Shaping a minibinder for a pyridoxamine 5'-phosphate oxidase N-terminal domain-containing protein from unclassified Oleiphilus

Target sequence: MAKNPEISTEQIQTEIAELNEQIQTLQLATLGKDKEPCISYTPFLKTGSAYYIFISQLATHTHNLLAHPSLSILIIEDEDKSKNVFARKRLNLKCKAEELKQEDPEWNNILDGFEKRHGNTVKLLRSLPDFHLFRLTAVSGTYVKGFGQAFELTGDDIKHIKA

Starting binder, 87 residues: QNDFPEDEKVDLDELVAALGVDDLVKNAAKIAELILHAMKNGFIKPTDKNIKRAKEFFVEYYTKVKGLSEKEAEKKFDELLARYKNQ

Backbone model:
Amino acid sequence: MAKNPEISTEQIQTEIAELNEQIQTLQLATLGKDKEPCISYTPFLKTGSAYYIFISQLATHTHNLLAHPSLSILIIEDEDKSKNVFARKRLNLKCKAEELKQEDPEWNNILDGFEKRHGNTVKLLRSLPDFHLFRLTAVSGTYVKGFGQAFELTGDDIKHIKA
Amino acid sequence: QNDFPEDEKVDLDELVAALGVDDLVKNAAKIAELILHAMKNGFIKPTDKNIKRAKEFFVEYYTKVKGLSEKEAEKKFDELLARYKNQ
């Protein structure tokens, strides 16, 4: 597939990075008991090639990810920022979750970034024994930025989806 | 003296929301313990209002889940609170 100057990979990557910076929470779909779908949301950090969430042991989505580490995430522009509710700018990713432990060398650096992004509440949550840090690695997904502008994401490949 | 700057204090309702709990009653005793922990470590102000809120969570769990009377649950909370203050 040939790149086109009007639909460059670099432009789409920049737009995705801007969306990740603008939106503070992601919605996630996790697999519950008996394969029932569970939907929830949480603040996130995008750094490097991965998404990170820091979620309580008391929350259902935490138990779901510990038992079954496949999920989908949605990062979507706010409704009041959208010109058309049928064409909201959004990123939909299929991910695998990996739990990080406090002993992992990246733990403090990731949570320092989380604290910088989401504020002093994260400092309290880091002091609690009940919170789990997950690294979410995207396998595939879709980026949409309007009518007729949908892009399939597979690893580093970006393909415009035409009707 | 746990004198965190005011801009570093966490609101109690913000902590509870951040837990993302679907069933507040089932988890209410642990929520109360986390609130007390946050007060002890200076993240949440230990006001009478905040202590009352932690007590409400605790008593709700022990009455609705464990079947204690309200009086028994309150006594159990007072014991927990005393342990928190003596550390």

The site had two parts. One was a helical face of the target bearing N120, T121, K123, L124, L125 and S127, followed by L128 and D130 in a loop and F131 in a strand. The other ran from target S56, in a strand, through loop residues L58 and A59 to helical T60. The binder covered both with its first two helices and nearby loops.

All structures and outcomes here were computed, and none was measured in an experiment. Each trial applied one or more swaps to the running best, initially the starting binder, and was compared with it. From here on, residues are the binder's unless marked as the target's.

1. A18→M enlarged a helix 1 alanine that sat against target L125. The modelled interface deteriorated. Methionine lay against target T121 instead, while V10 lost its contact and E14 its hydrogen bond with that threonine. The longer side chain probably crowded a spot suited to a methyl group.

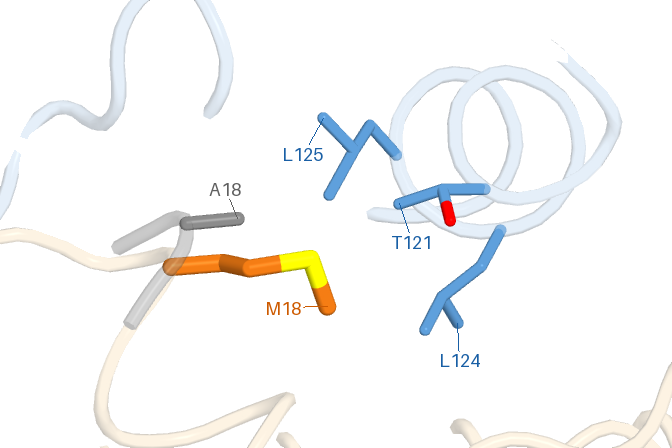
A18→M beside target T121, L124 and L125, with the old side chain gray, the new one orange and target residues blue. In every panel, a dashed line is a polar contact in that particular model; the description keeps to bonds found in a majority of the models.

2. V21→A trimmed a loop valine resting on target L58. The ranking hardly moved, and the swap was not kept. Alanine still reached that leucine, and L19 shifted toward it from target S56, perhaps making up for the lost bulk.

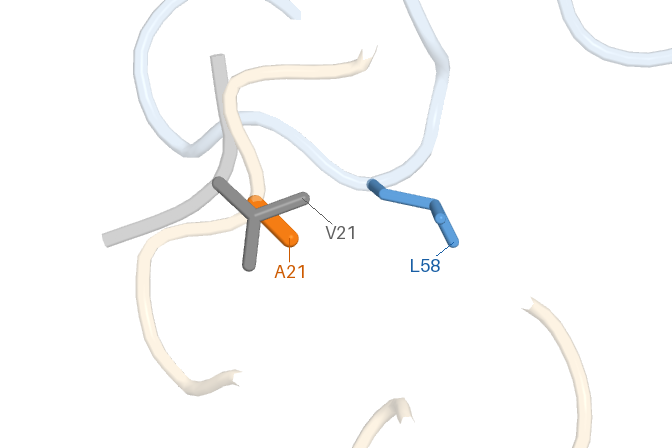
V21→A next to target L58.

3. L15→Y + F43→Y replaced a helix 1 leucine touching target L124 and a loop phenylalanine spanning target K123, L124 and S127. The pair ranked worse. Both tyrosines met target L124, but position 43 lost target S127, and helix 1 lost contacts with target T121 and S56. A hydroxyl can be costly to bury, though this trial could not show which tyrosine was responsible.

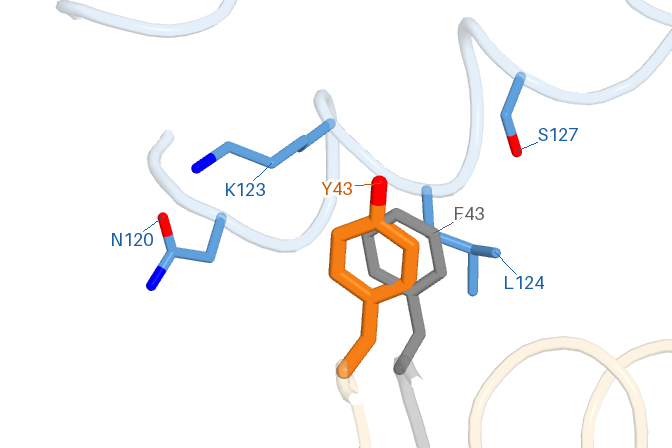
F43→Y with target N120, K123, L124 and S127.

4. G20→V + K30→F changed a loop glycine that grazed target A59 and a helix 2 lysine lying along target L58. Predicted affinity fell sharply, and the binder could not be placed reliably. Valine may have strained a turn that needed glycine's flexibility, or the rigid ring may have fitted poorly where lysine could bend.

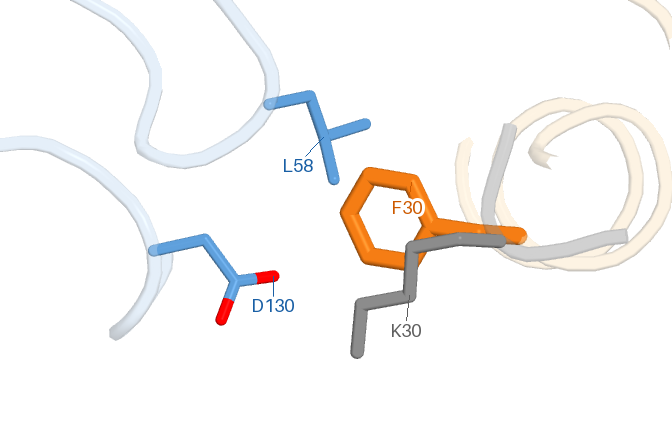
K30→F near target L58 and D130.

5. A18→Q + D22→Y + A38→V + F43→M altered contacts with target L125 (A18), T60 (a hydrogen bond from loop residue D22), L124 (A38, in helix 2) and the K123, L124 and S127 patch (F43). The set was predicted to destabilize the complex severely, leaving no trustworthy binding arrangement. Enlarging two close-fitting alanines while removing a carboxylate and a ring offered several possible causes.

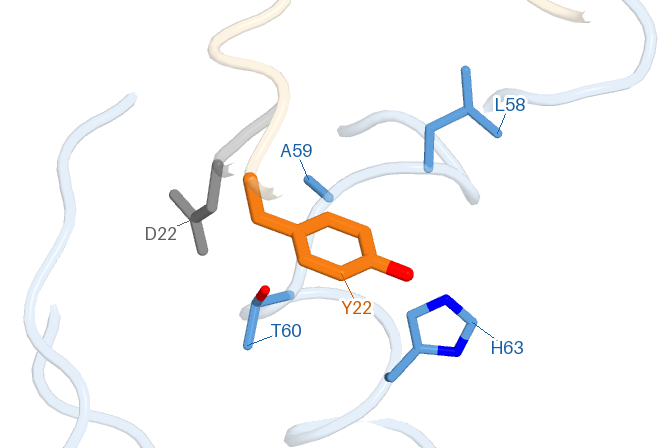
D22→Y, with the variant laid onto the earlier design's pose, near target L58, A59, T60 and H63.

6. A18→P returned to the alanine facing target L125. It ranked far worse, and the binder's position became uncertain. Proline lacks the backbone NH needed for helical hydrogen bonding, so it probably distorted helix 1.

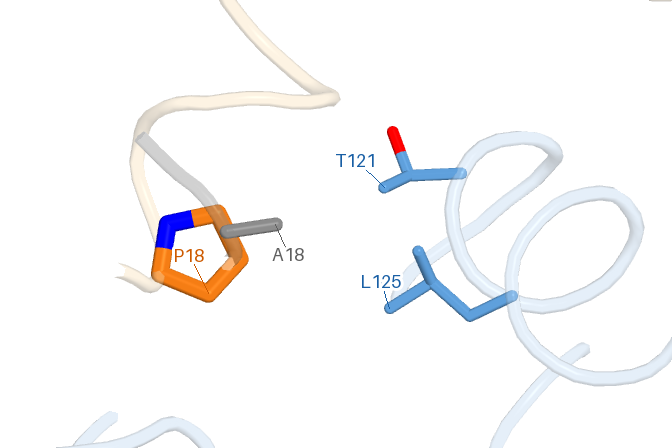
A18→P beside target T121 and L125.

7. E14→L + L19→V + D22→A + I31→Q combined four swaps. In helix 1, E14 had hydrogen-bonded to target T121 and L19 had nestled against target S56 and F131. D22 had bonded to target T60, and I31, in helix 2, had brushed target L58. The modelled interface deteriorated badly, with no dependable placement. Removing both threonine partners while shortening a leucine was a plausible cause, although no swap was isolated.

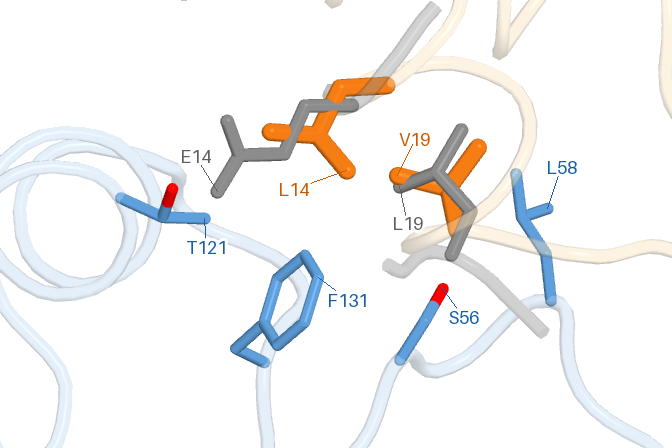
L19→V and E14→L with target S56, L58, T121 and F131.

8. E14→N + A18→K + N27→L + L34→D changed the partners of target T121 and L125, a loop asparagine at the edge of target L58, and a helix 2 leucine against target L128 and D130. Predicted affinity dropped steeply, and no convincing complex emerged. Aspartate at 34 might have repelled target D130, and lysine at 18 would have brought bulk and charge to a leucine surface, but either explanation remained conjecture.

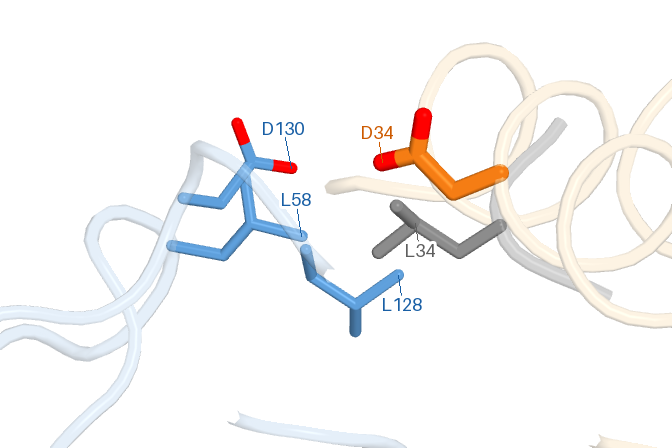
L34→D, with the variant superposed on the earlier design's pose, near target L58, L128 and D130.

9. L15→M + A18→L + V21→S + L34→I replaced side chains touching target L124, L125, L58 and the L128 and D130 pair, respectively. This combination ranked worse. M15 kept its partner, but L18 only skimmed target L125, S21 had no lasting contact, and I34 held only target L128. Despite some gains elsewhere, E14 came away from target T121. The loss of its hydrogen bond echoed trial 1, again suggesting crowding at 18.

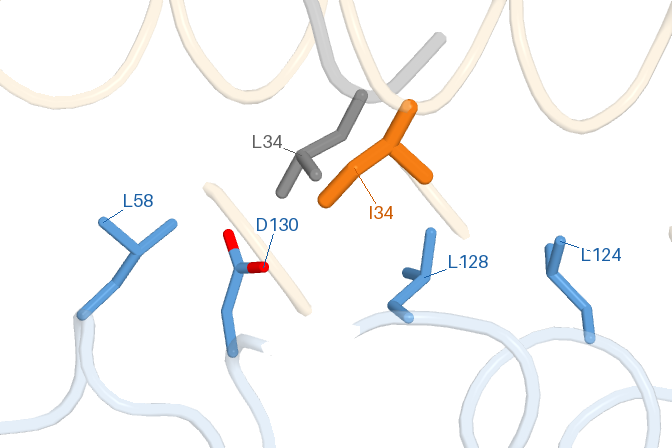
L34→I among target L58, L124, L128 and D130.

10. F43→I exchanged the ring covering target K123, L124 and S127 for a branched aliphatic group. The swap was predicted to destabilize the complex. Isoleucine reached only target L124, suggesting that the position needed breadth as well as hydrophobicity.

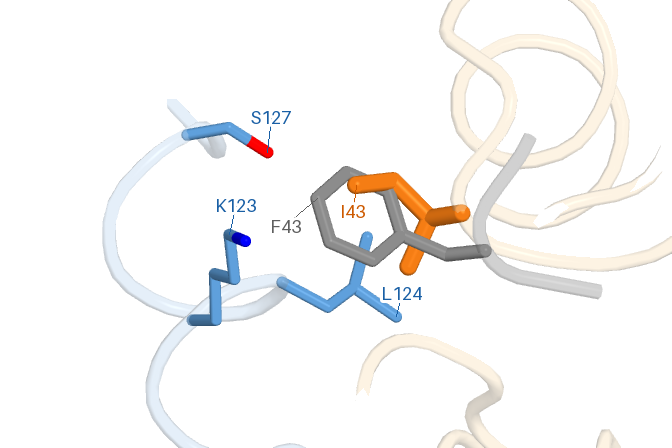
F43→I facing target K123, L124 and S127.

11. I31→V shortened a helix 2 residue in marginal contact with target L58. Predicted affinity was essentially unchanged, and the starting binder remained the running best. Valine made the same glancing contact, so the missing carbon apparently contributed little.

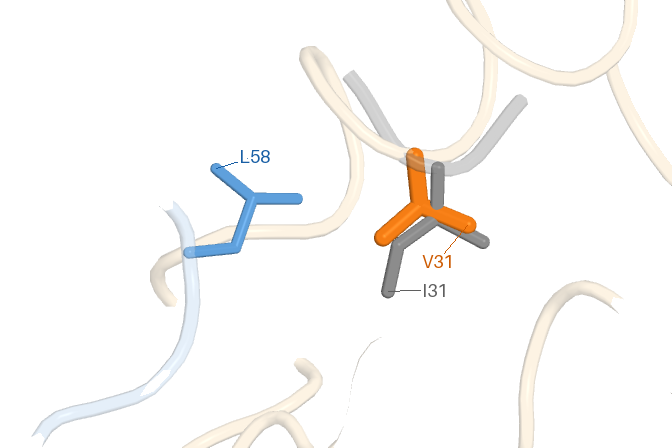
I31→V near target L58.

12. L15→F put a ring in place of the leucine touching target L124. The modelled interface improved, and this design became the running best. Phenylalanine reached target L124, L125 and L128, probably covering more of that hydrophobic cluster without burying a polar group.

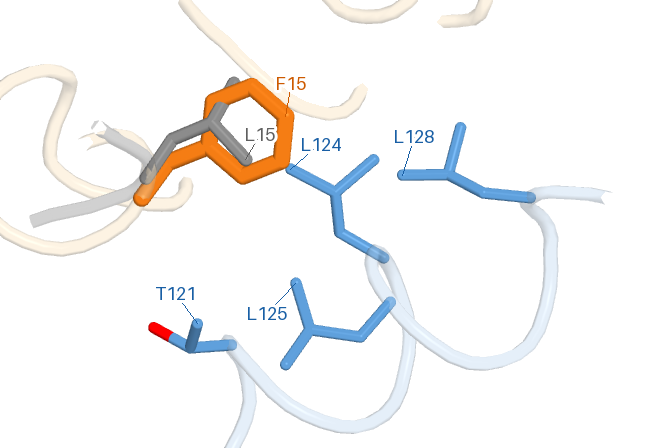
L15→F with target T121, L124, L125 and L128.

13. D3→E + V10→N changed two loop residues: D3 had no persistent target contact, whereas V10 rested on target T121 and L124. The variant ranked much worse. Neither new residue engaged the target, E14 lost its hydrogen bond, and L19 and I44 lost contact with target S56 and L124, respectively. Making the valine polar was the likelier cause, since position 3 lay outside the interface.

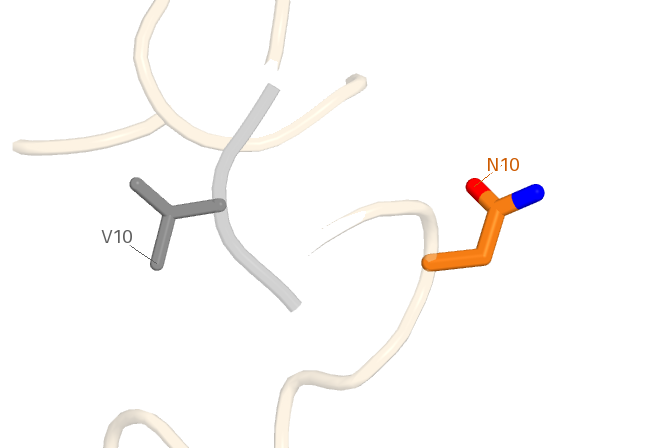
V10→N, with the old binder laid onto the new pose and no target residue close enough to draw.

14. F43→Y, this time alone, added a hydroxyl to the ring over target K123, L124 and S127. The ranking stayed about level, and the swap was not carried forward. Tyrosine preserved the same contacts. That pointed toward Y15 as the problem in trial 3, although the background now differed.

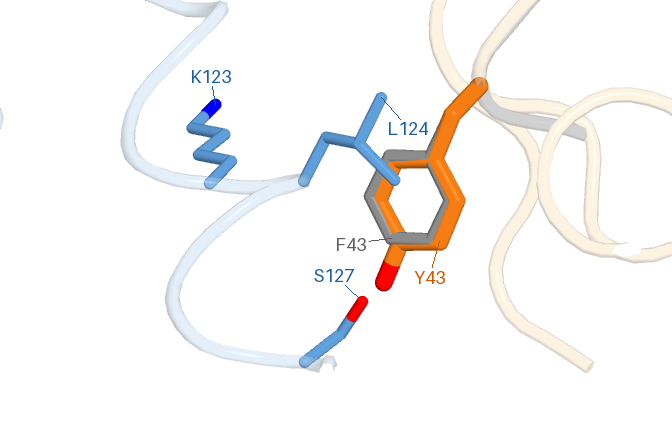
F43→Y against target K123, L124 and S127.

15. F15→L + L34→H + F43→Y + K52→Q reversed trial 12 and changed three other positions. F15 had touched target L124, L125 and L128, L34 by now only target L128, and F43 its usual patch, while K52 in helix 3 had no regular partner. Predicted affinity rose, and all four swaps entered the running best. L15 reached only target L124, and Y43 kept the patch. H34 stayed against target L128 and hydrogen-bonded to target D130, H37 gained a hydrogen bond to target S127, and N27 settled against target L58. These additions may have outweighed the lost ring at 15, but no single swap could be credited.

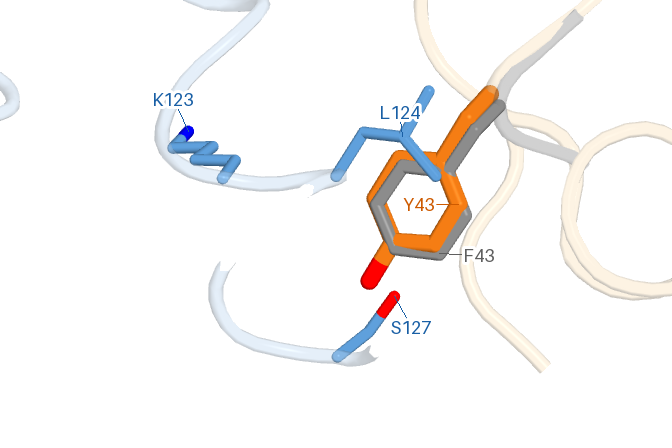
F43→Y, one of this trial's swaps, with target K123, L124 and S127.

16. V10→Q replaced the loop valine on target T121 and L124 with a longer, polar residue. The modelled interface deteriorated greatly. Glutamine only grazed target N120 and T121, while E14 lost target T121 and L19 lost target S56. Together with trial 13, this suggested that a compact hydrophobic residue here helped seat helix 1.

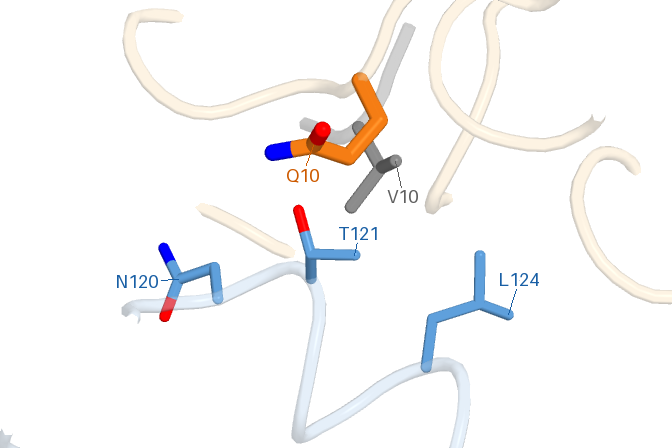
V10→Q near target N120, T121 and L124.

17. E14→H + N27→R changed the hydrogen-bond partner of target T121 and the asparagine now resting on target L58. The pair was predicted to destabilize the complex strongly. H14 scarcely reached the threonine, R27 only brushed target L58 and H63, and I44 left target L124. The lost glutamate bond probably mattered, though arginine could have shared the blame.

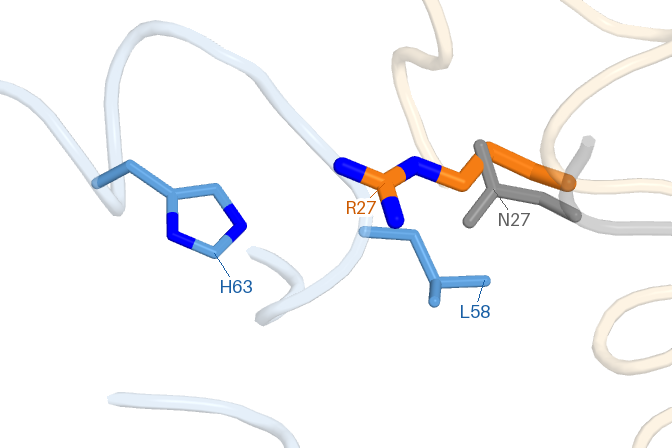
N27→R beside target L58 and H63.

18. K40→Y + L81→E changed residues in helices 2 and 4, neither in sustained contact with the target. The design ranked better and became the running best. Neither new side chain engaged the target, and N27 lost its hold on target L58, so the contacts did not explain the gain.

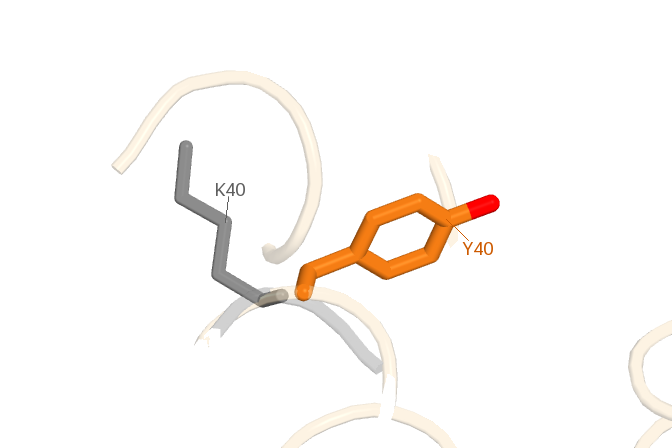
K40→Y, with no target residue near enough to be drawn.

The design from trial 18 was the best overall and ranked far better than the start, with a confidently predicted interface. It carried L34→H + K40→Y + F43→Y + K52→Q + L81→E, with position 15 back at leucine.

Final binder: QNDFPEDEKVDLDELVAALGVDDLVKNAAKIAEHILHAMYNGYIKPTDKNIQRAKEFFVEYYTKVKGLSEKEAEKKFDELEARYKNQ

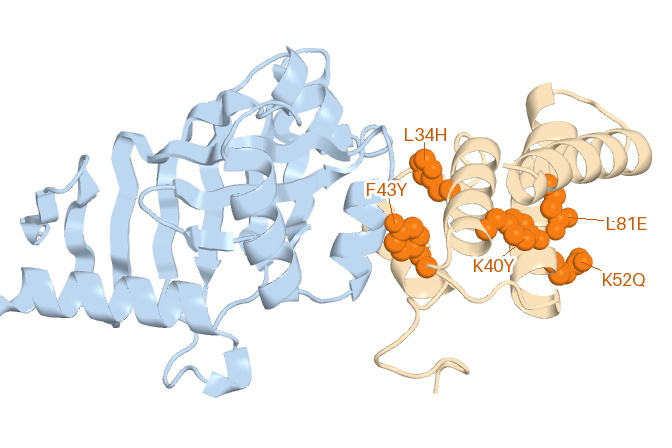
The whole final complex, with the target pale blue, the binder pale orange and side chains that differ from the start as orange spheres.

For this target, the predictions favored a hydrophobic cover over target L124, supplied by V10, L15, A38, Y43 and I44. Position 10 did best as a compact nonpolar residue, and 18 as alanine against target L125. Position 43 preferred an aromatic ring, phenylalanine or tyrosine, spanning target K123, L124 and S127. At 15, phenylalanine beat leucine in a direct comparison, though leucine served in the final design. L19 met target S56 and F131, while V21 and K30 flanked target L58, with alanine tolerated at 21.

Around this core, the favored design placed hydrogen bonds from E14 to target T121, D22 to target T60, H34 to target D130 and H37 to target S127, although none was tested by a lone swap. The predictions argued against polar residues at 10, bulk or proline at 18, and isoleucine at 43. Less certainly, because the swaps came in combination, they also discouraged tyrosine at 15, aspartate at 34, and replacing E14, G20, D22 or K30.